The target is an HTH domain-containing protein from Carnobacterium maltaromaticum.

Target sequence: MESTQIQLLVDKRNIRWIQILAKLERVTSISTKSLSRSLNISSRTIGSDIKEIKVYFSQSITIDPSTTGYTFKITDKITYIEKKKNY

Starting binder sequence: ESDEELLHRGMKDDVPEYVYRRMKRRAREVRRQGPVSRREKRRVRREFLRVGEEVQREFLPPAGEAEEGEVSFSRAEQRRIFRDHTRDAMKLL

A model of the two together, with the target as the first chain:
């Protein structure tokens, strides 16, 4: 349960995105289950967050399902960095 | 250093830095409205400390749960980082 004050100062979705992207950047692929366990975030929220991340970064990344989970690639590094600074 | 290396390095442990950026932004917003009374400074400081504690509790793992290659801090060190961020952000008021 989140306080009104934390939502005014920080966006918890942005914190989750930071943590998810940090994990995706470090590995070739990672499953939803592994992300959920590592970050203590429900699998449903991980899925929803991934969808939103794909939209927000759509011209600078790809996130594709594979046999071992999500595979992440940065296709335009400058745009990716720029978009990260603005959220 | 390659662009990829810079991205990996720059993305590490971003949550405390994100919170610190938001604390500074908040402090600047308050300061723009004019001189800040001691009562208002105390209120803002309490707000920053509370947010730091909530973020640490809800989002940051305890020491020893971080994956290989990640910076890991004890609970005490995590509290110190957010308290230092609060102190430094309050200097803008």
């Amino acid at each position: 349960m989140e306080s009104t004050q934390i939502q005014l100062l920080v966006d918890k979705r942005n914190i989750r995105w930071i943590q998810i992207l940090a994990k995706l950047e470090r590995v070739t692929s990672i499953s939803t289950k592994s992300l959920s366990r590592s970050l203590n975030i429900s699998s449903r929220t991980i899925g929803s967050d991934i969808k939103e991340i794909k939209v927000y970064f759509s011209q600078s990344i790809t996130i594709d399902p594979s046999t071992t989970g999500y595979t992440f690639k940065i296709t335009d590094k400058i745009t990716y960095i720029e978009k990260k600074k603005n959220y | 250093e390659s662009d990829e290396e810079l991205l990996h390095r720059g993305m590490k442990d971003d949550v405390p830095e994100y919170v610190y950026r938001r604390m500074k932004r908040r402090a600047r917003e308050v300061r723009r409205q004019g001189p800040v009374s001691r009562r208002e400074k105390r209120r803002v400081r309490r707000e920053f400390l509370r947010v730091g504690e909530e973020v640490q509790r809800e989002f940051l793992p305890p020491a020893g749960e971080a994956e290989e290659g990640e910076v890991s801090f004890s609970r005490a060190e995590q509290r110190r980082i957010f308290r230092d961020h609060t102190r430094d952000a309050m200097k803008l008021l």

All structures and binding outcomes here are computer predictions, not measurements.

## Round 1: Tyr18 and Val51

Binder Tyr18, in helix 2, lies against target Val10, Asn14, Ile15 and Ile18 and hydrogen-bonds to Asn14 and the Asp11 backbone. Binder Val51, in helix 3, touches target Ile6, Leu9 and Val10. What does Tyr18→His + Val51→Thr do?

The pair ranks worse than the starting design, which is kept. No reliable bound arrangement emerges. Both swaps put more polar groups against a largely hydrophobic surface, a plausible cost, but their effects cannot be separated.

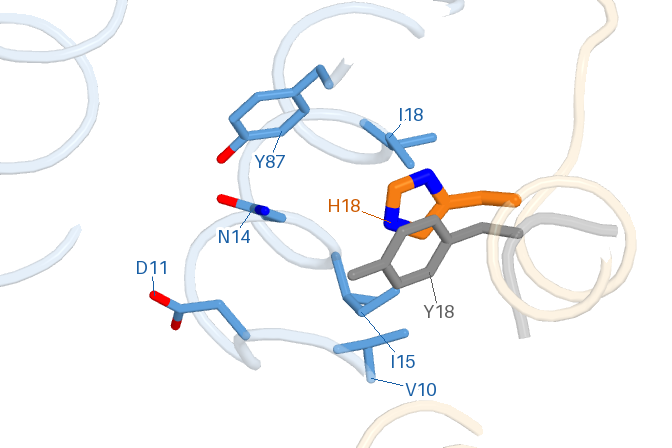
Tyr18→His, with the old side chain in gray, the new one in orange, and target residues including Val10, Asn14, Ile15 and Ile18 in blue. In every panel, a dashed line is a polar contact in that particular model; some don't hold up in repeat predictions, and the text doesn't count them.

## Round 2: Arg26 and Val51

Binder Arg26, in helix 2, rests on target Leu9, part of the patch that binder Val51 covers. How does Arg26→Glu + Val51→Ile fare?

Predicted affinity falls, and the binder's placement is too uncertain to assign contacts. Reversing a charge, enlarging the valine, or both could be responsible.

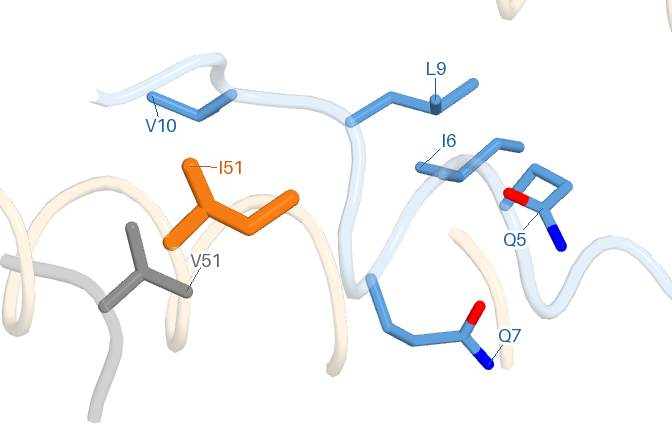
Val51→Ile beside target Ile6, Leu9 and Val10.

## Round 3: Tyr18 and Arg26

Binder Tyr18 spans target residues from Val10 to Ile18, while binder Arg26 meets target Leu9. What follows from Tyr18→Arg + Arg26→Thr?

The design is predicted to bind far worse, with no dependable model of the complex. Trading an aromatic ring for a flexible, charged chain may spoil the packing, though the shorter residue at binder position 26 could also contribute.

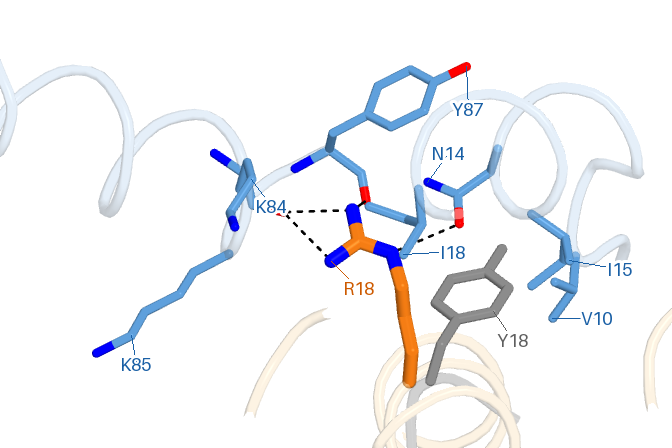
Tyr18→Arg with target Val10, Asn14, Ile15, Ile18 and Lys84.

## Round 4: Asp14

Binder Asp14, early in helix 2, leans on target Ile18. What happens when Asp14→Glu lengthens it by one carbon?

Predicted affinity rises, and this becomes the best design so far. Glu14 still touches target Ile18 and adds a salt bridge to target Lys84, while binder Glu58 gains packing against target Lys12. The extra reach probably brings the negative charge within range of Lys84.

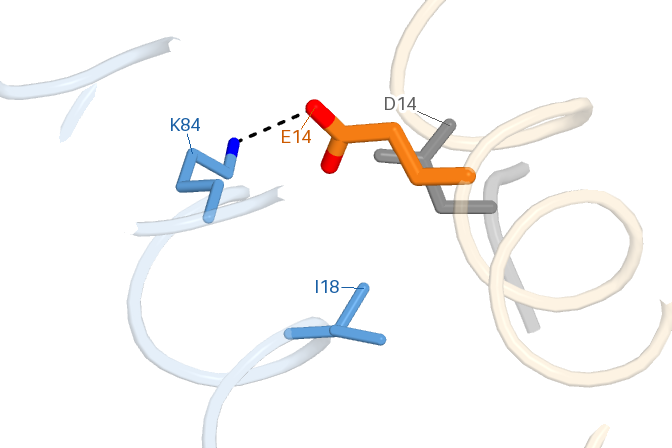
Asp14→Glu with target Ile18 and Lys84.

## Round 5: Val51

In the design carrying Glu14, binder Val51 sits against target Leu9 and Val10. How does Val51→Leu compare?

It ranks far worse. The binder shifts, Leu51 touches only target Val10, and binder Val19 loses its contact with that same residue. Since valine and leucine are both hydrophobic, shape is the likely issue: the longer leucine may not fit where the compact valine does.

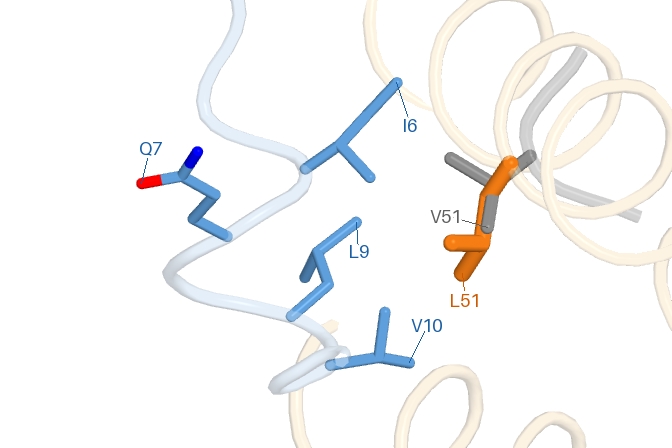
Val51→Leu near target Ile6, Leu9 and Val10.

## Round 6: Arg21

Binder Arg21, in helix 2, only grazes target Lys84 and Lys85. What is the effect of Arg21→Tyr?

The swap is computed to be strongly unfavorable, and the binder can no longer be placed with confidence. The arginine's faint contacts do not explain so large a loss.

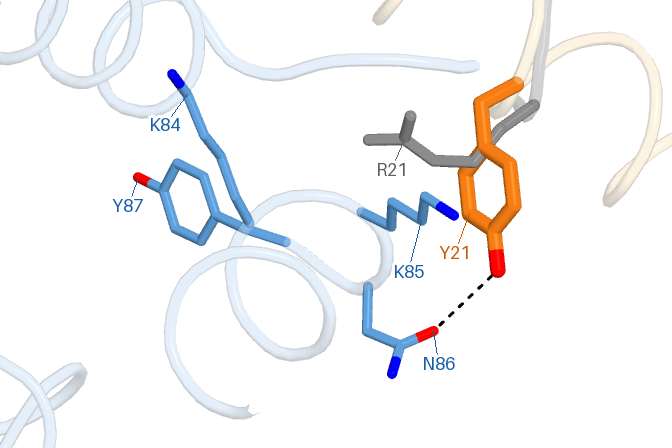
Arg21→Tyr beside target Lys84, Lys85, Asn86 and Tyr87.

## Round 7: Arg26

Binder Arg26 is charged, while its packing partner, target Leu9, is hydrophobic. Where does Arg26→Ile rank?

It ranks far worse than the best design so far. Ile26 touches target Ile6 as well as Leu9, but the binder moves: its Tyr18 and Val19 leave target Val10, and its Phe48 leaves target Leu9. The local gain appears to come at the expense of the wider fit.

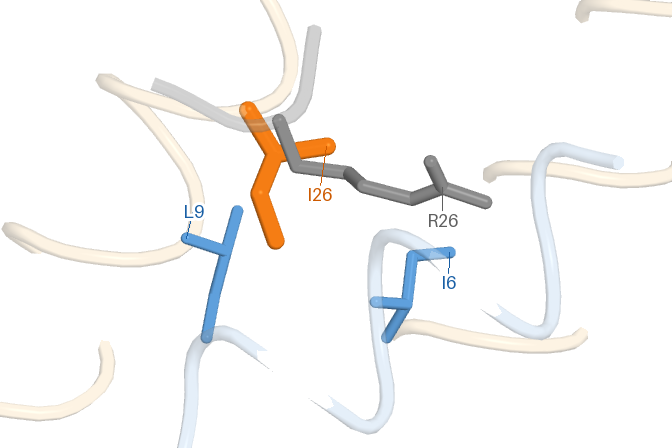
Arg26→Ile with target Ile6 and Leu9.

## Round 8: Arg21 and Arg26

Binder Arg21 brushes target Lys84 and Lys85, and binder Arg26 lies on target Leu9. What comes of Arg21→Lys + Arg26→Lys?

Predicted affinity falls. Binder Lys21 hydrogen-bonds to the backbone of target Lys85 and binder Lys26 stays on Leu9, but binder Tyr18 loses a contact it had been making with target Tyr87. Both charges are preserved, so arginine's size or shape may matter at one or both positions.

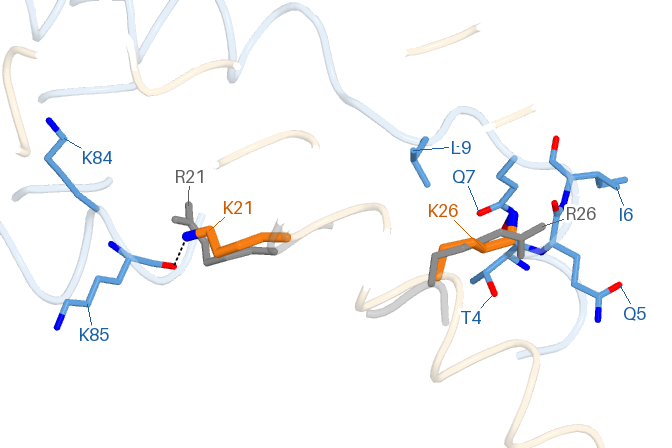
Arg21→Lys + Arg26→Lys with target Ile6, Leu9, Lys84 and Lys85.

## Round 9: His8 and Arg26

Binder His8, in a loop, lightly touches the target's Arg26, while the binder's own Arg26 meets target Leu9. How does His8→Ala + Arg26→Val turn out?

This variant is predicted to bind far worse. Ala8 has no lasting contact, and Val26 only skims target Ile6. Binder Glu70 gains a salt bridge to target Arg26, but packing is lost between binder Tyr18 and target Tyr87 and between binder Glu58 and target Lys12. Losing the Leu9 contact may contribute, although neither swap is tested alone.

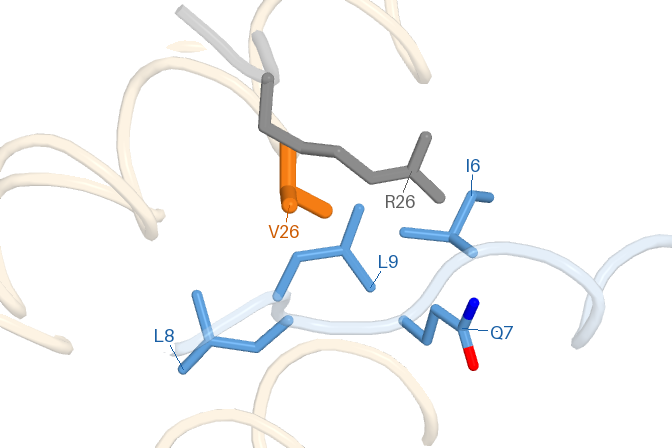
Arg26→Val near target Ile6, Leu8 and Leu9.

## Round 10: Tyr18 and Arg22

Binder Arg22 covers target Leu9 and Val10 and hydrogen-bonds to the Leu9 backbone. A helical turn away, binder Tyr18 packs around target Asn14 and Ile15. What does Tyr18→Asp + Arg22→Lys bring?

Predicted affinity falls steeply, leaving no trustworthy bound structure. A small, charged aspartate seems a poor substitute for the ring, and lysine may not reproduce arginine's hydrogen bonding. Either could account for the loss.

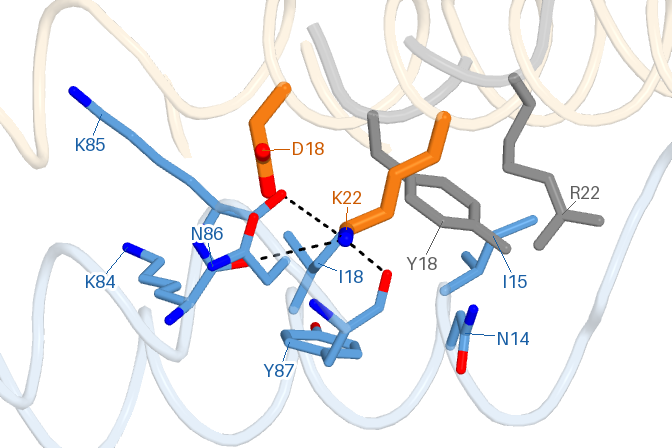
Tyr18→Asp + Arg22→Lys with target Asn14, Ile15, Ile18 and Tyr87.

## Round 11: His8 and Arg22

Binder His8 makes glancing contact with target Arg26, and binder Arg22 engages target Leu9 and Val10. What is predicted for His8→Phe + Arg22→Glu?

The pair is computed to be unfavorable. Phe8 settles against target Arg26, but Glu22 retains only Val10. The binder shifts, gaining a salt bridge from its Asp3 to target Lys77 while its Tyr18, Val19 and Phe48 lose packing. Glutamate cannot donate arginine's hydrogen bond to the Leu9 backbone, which may be part of the cost.

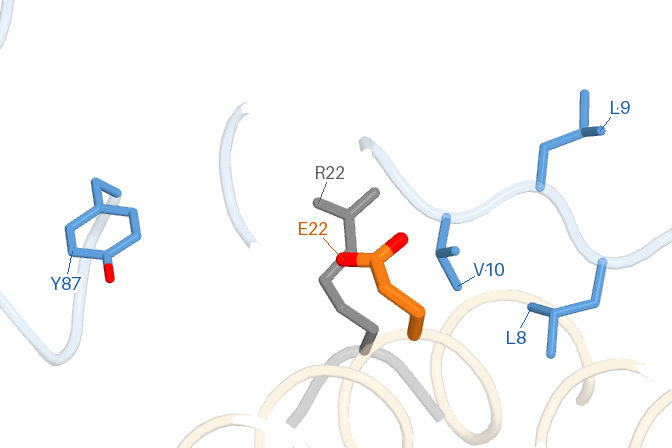
Arg22→Glu beside target Leu8, Leu9, Val10 and Tyr87.

## Round 12: Glu14 and Arg22

Binder Glu14 touches target Ile18 and pairs with Lys84, while binder Arg22 bonds to the backbone of target Leu9. How does Glu14→Ser + Arg22→Glu compare?

It ranks worse. The binder changes position, Ser14 hardly reaches Ile18, and Glu22 again touches only target Val10. New packing by binder Leu6 and Leu7 apparently cannot make up for the missing salt bridge and hydrogen bond, though each swap's share is unknown.

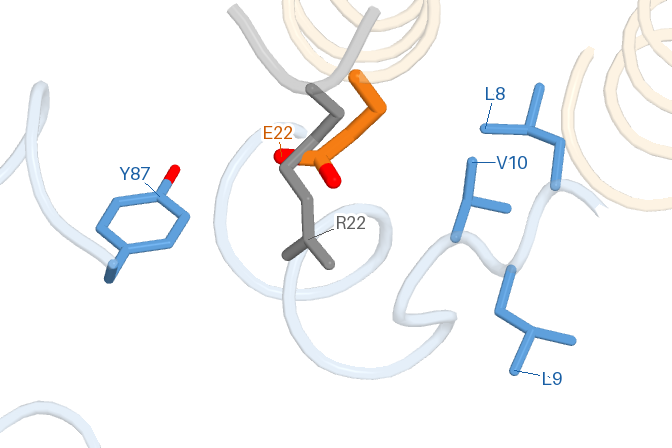
Arg22→Glu with target Leu8, Leu9, Val10 and Tyr87.

## Round 13: Lys12

The binder's Lys12, in helix 2, has no consistent contact with the target. What does Lys12→Gln do?

Predicted affinity is about unchanged, and the swap is not kept. Gln12 also finds no steady partner. Small rearrangements elsewhere, such as binder Met11 trading target Ala22 for Leu39, seem to have little net effect.

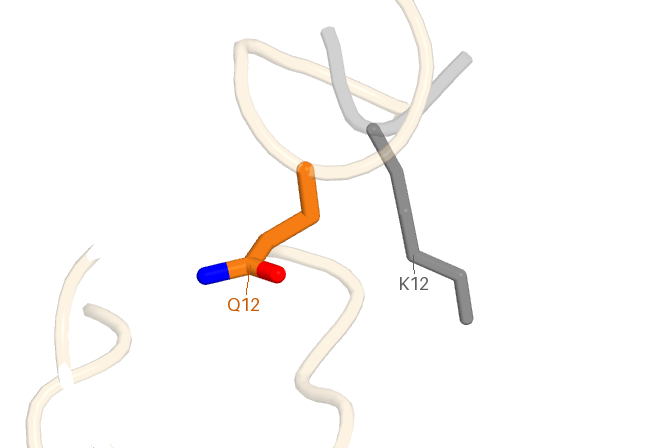
Lys12→Gln, with no target residue near enough to draw.

## Round 14: Arg26

Binder Arg26 still rests against target Leu9. How does the design respond to Arg26→Asp?

The swap is computed to be highly unfavorable. Asp26 scarcely reaches target Leu8 and Leu9, and binder Tyr18 and Glu58 lose their packing against target Tyr87 and Lys12, respectively. Uncharged isoleucine also fares badly here, so losing arginine's long side chain may matter as well as changing its charge.

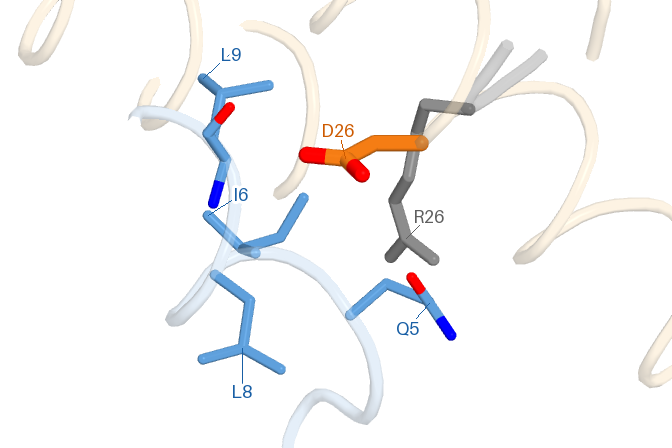
Arg26→Asp near target Gln5, Ile6, Leu8 and Leu9.

## Round 15: Lys12 and Asp13

Neither binder Lys12 nor its helix 2 neighbor Asp13 steadily touches the target. What results from Lys12→Gln + Asp13→Ile?

The design is predicted to bind far better and becomes the best design so far. Neither new residue makes a lasting contact. Nearby, however, binder Leu6 gains target Ile81, binder Leu7 gains target Ile74, and the backbone of binder His8 hydrogen-bonds to target Glu25, while binder Met11 leaves target Ala22.

Because Lys12→Gln alone is neutral, Asp13→Ile is the likely driver, at least alongside Gln12. It may alter how the binder's first helix and loop sit, but the contacts do not establish a mechanism.

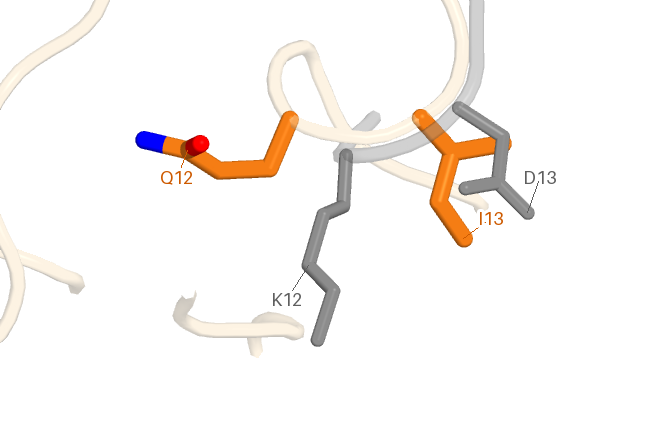
Lys12→Gln + Asp13→Ile, with no target residue close enough to show.

## Round 16: Glu68

Binder Glu68 lies in a loop without a regular partner on the target. With Gln12, Ile13 and Glu14 in the binder, what does Glu68→Leu change?

The design ranks about the same, so Glu68 stays. Leu68 hydrogen-bonds to target Arg26 through its backbone, which suggests that the hydrophobic side chain itself adds little.

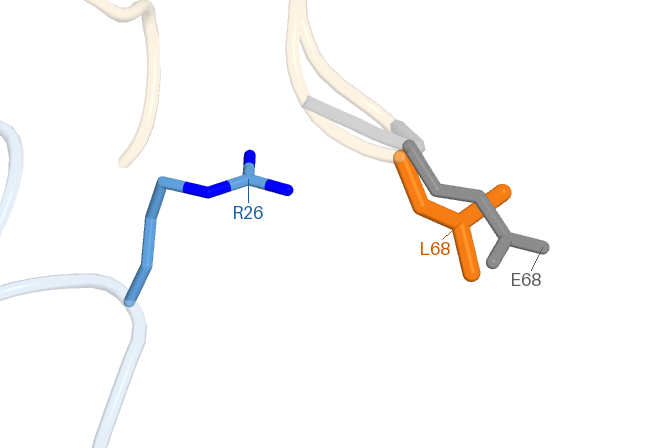
Glu68→Leu beside target Arg26.

## Round 17: Arg26 and Val51

Binder Arg26 contacts target Leu9, and binder Val51 fits against target Ile6, Leu9 and Val10. How does Arg26→Val + Val51→Thr fare?

Predicted affinity falls, and the pair is dropped. Val26 keeps Leu9, while Thr51 holds Leu9 and Val10 but loses Ile6. Binder Glu47 picks up target Ile6, and binder Arg22 adds a hydrogen bond to the target's Leu8 backbone. A hydroxyl on the hydrophobic patch, the loss of arginine, or both may outweigh these gains.

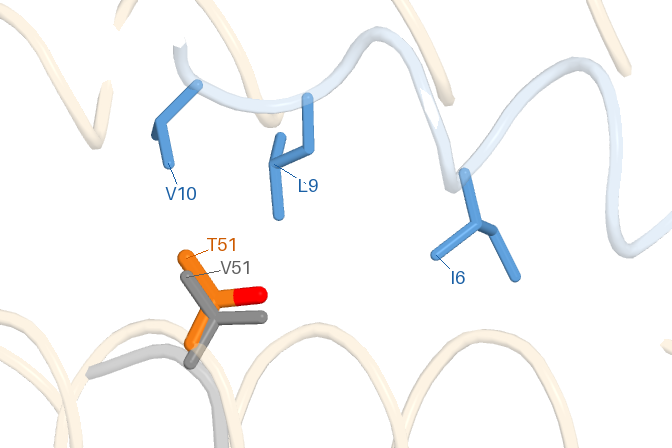
Val51→Thr with target Ile6, Leu9 and Val10.

## What the target favors

The best design overall comes from round 15. It carries Lys12→Gln + Asp13→Ile + Asp14→Glu, ranks far better than the start, and has a confidently predicted interface.

Final binder sequence: ESDEELLHRGMQIEVPEYVYRRMKRRAREVRRQGPVSRREKRRVRREFLRVGEEVQREFLPPAGEAEEGEVSFSRAEQRRIFRDHTRDAMKLL

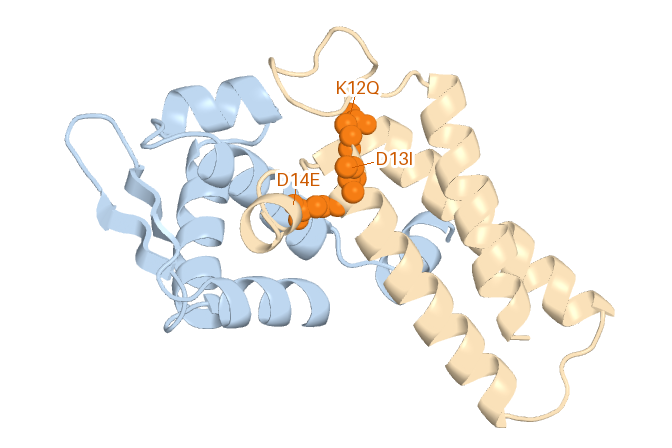
The final complex, with the target in pale blue, the binder in pale orange, and side chains changed from the start as orange spheres.

The predictions favor a binder that closely fits the hydrophobic surface formed by target Ile6, Leu9, Val10, Ile15 and Ile18. On the binder, that means a hydrogen-bonding aromatic ring at Tyr18, long arginines at 22 and 26, and a compact valine at 51, supported by nonpolar Val15, Val19, Phe48, Val55 and Phe59. The case for Tyr18 and Arg22 rests on contacts and paired swaps, whereas single swaps support keeping Arg26, Val51 and, despite its faint contacts, Arg21.

Around this core, the predictions favor glutamate at binder position 14 to reach target Lys84, and isoleucine at 13 alongside Gln12, which accompanies added packing by binder Leu6 and Leu7. Acidic binder residues Glu58, Glu67 and Glu70 pair with the target's basic Lys12, Lys23 and Arg26.

The modelled results argue against charged replacements for binder Tyr18, acidic residues at 22 or 26, short branched residues at 26, tyrosine at 21, and larger or more polar residues at 51. Even swaps that look conservative can lower predicted affinity here, and a new local contact is of little value if it displaces the surrounding packing.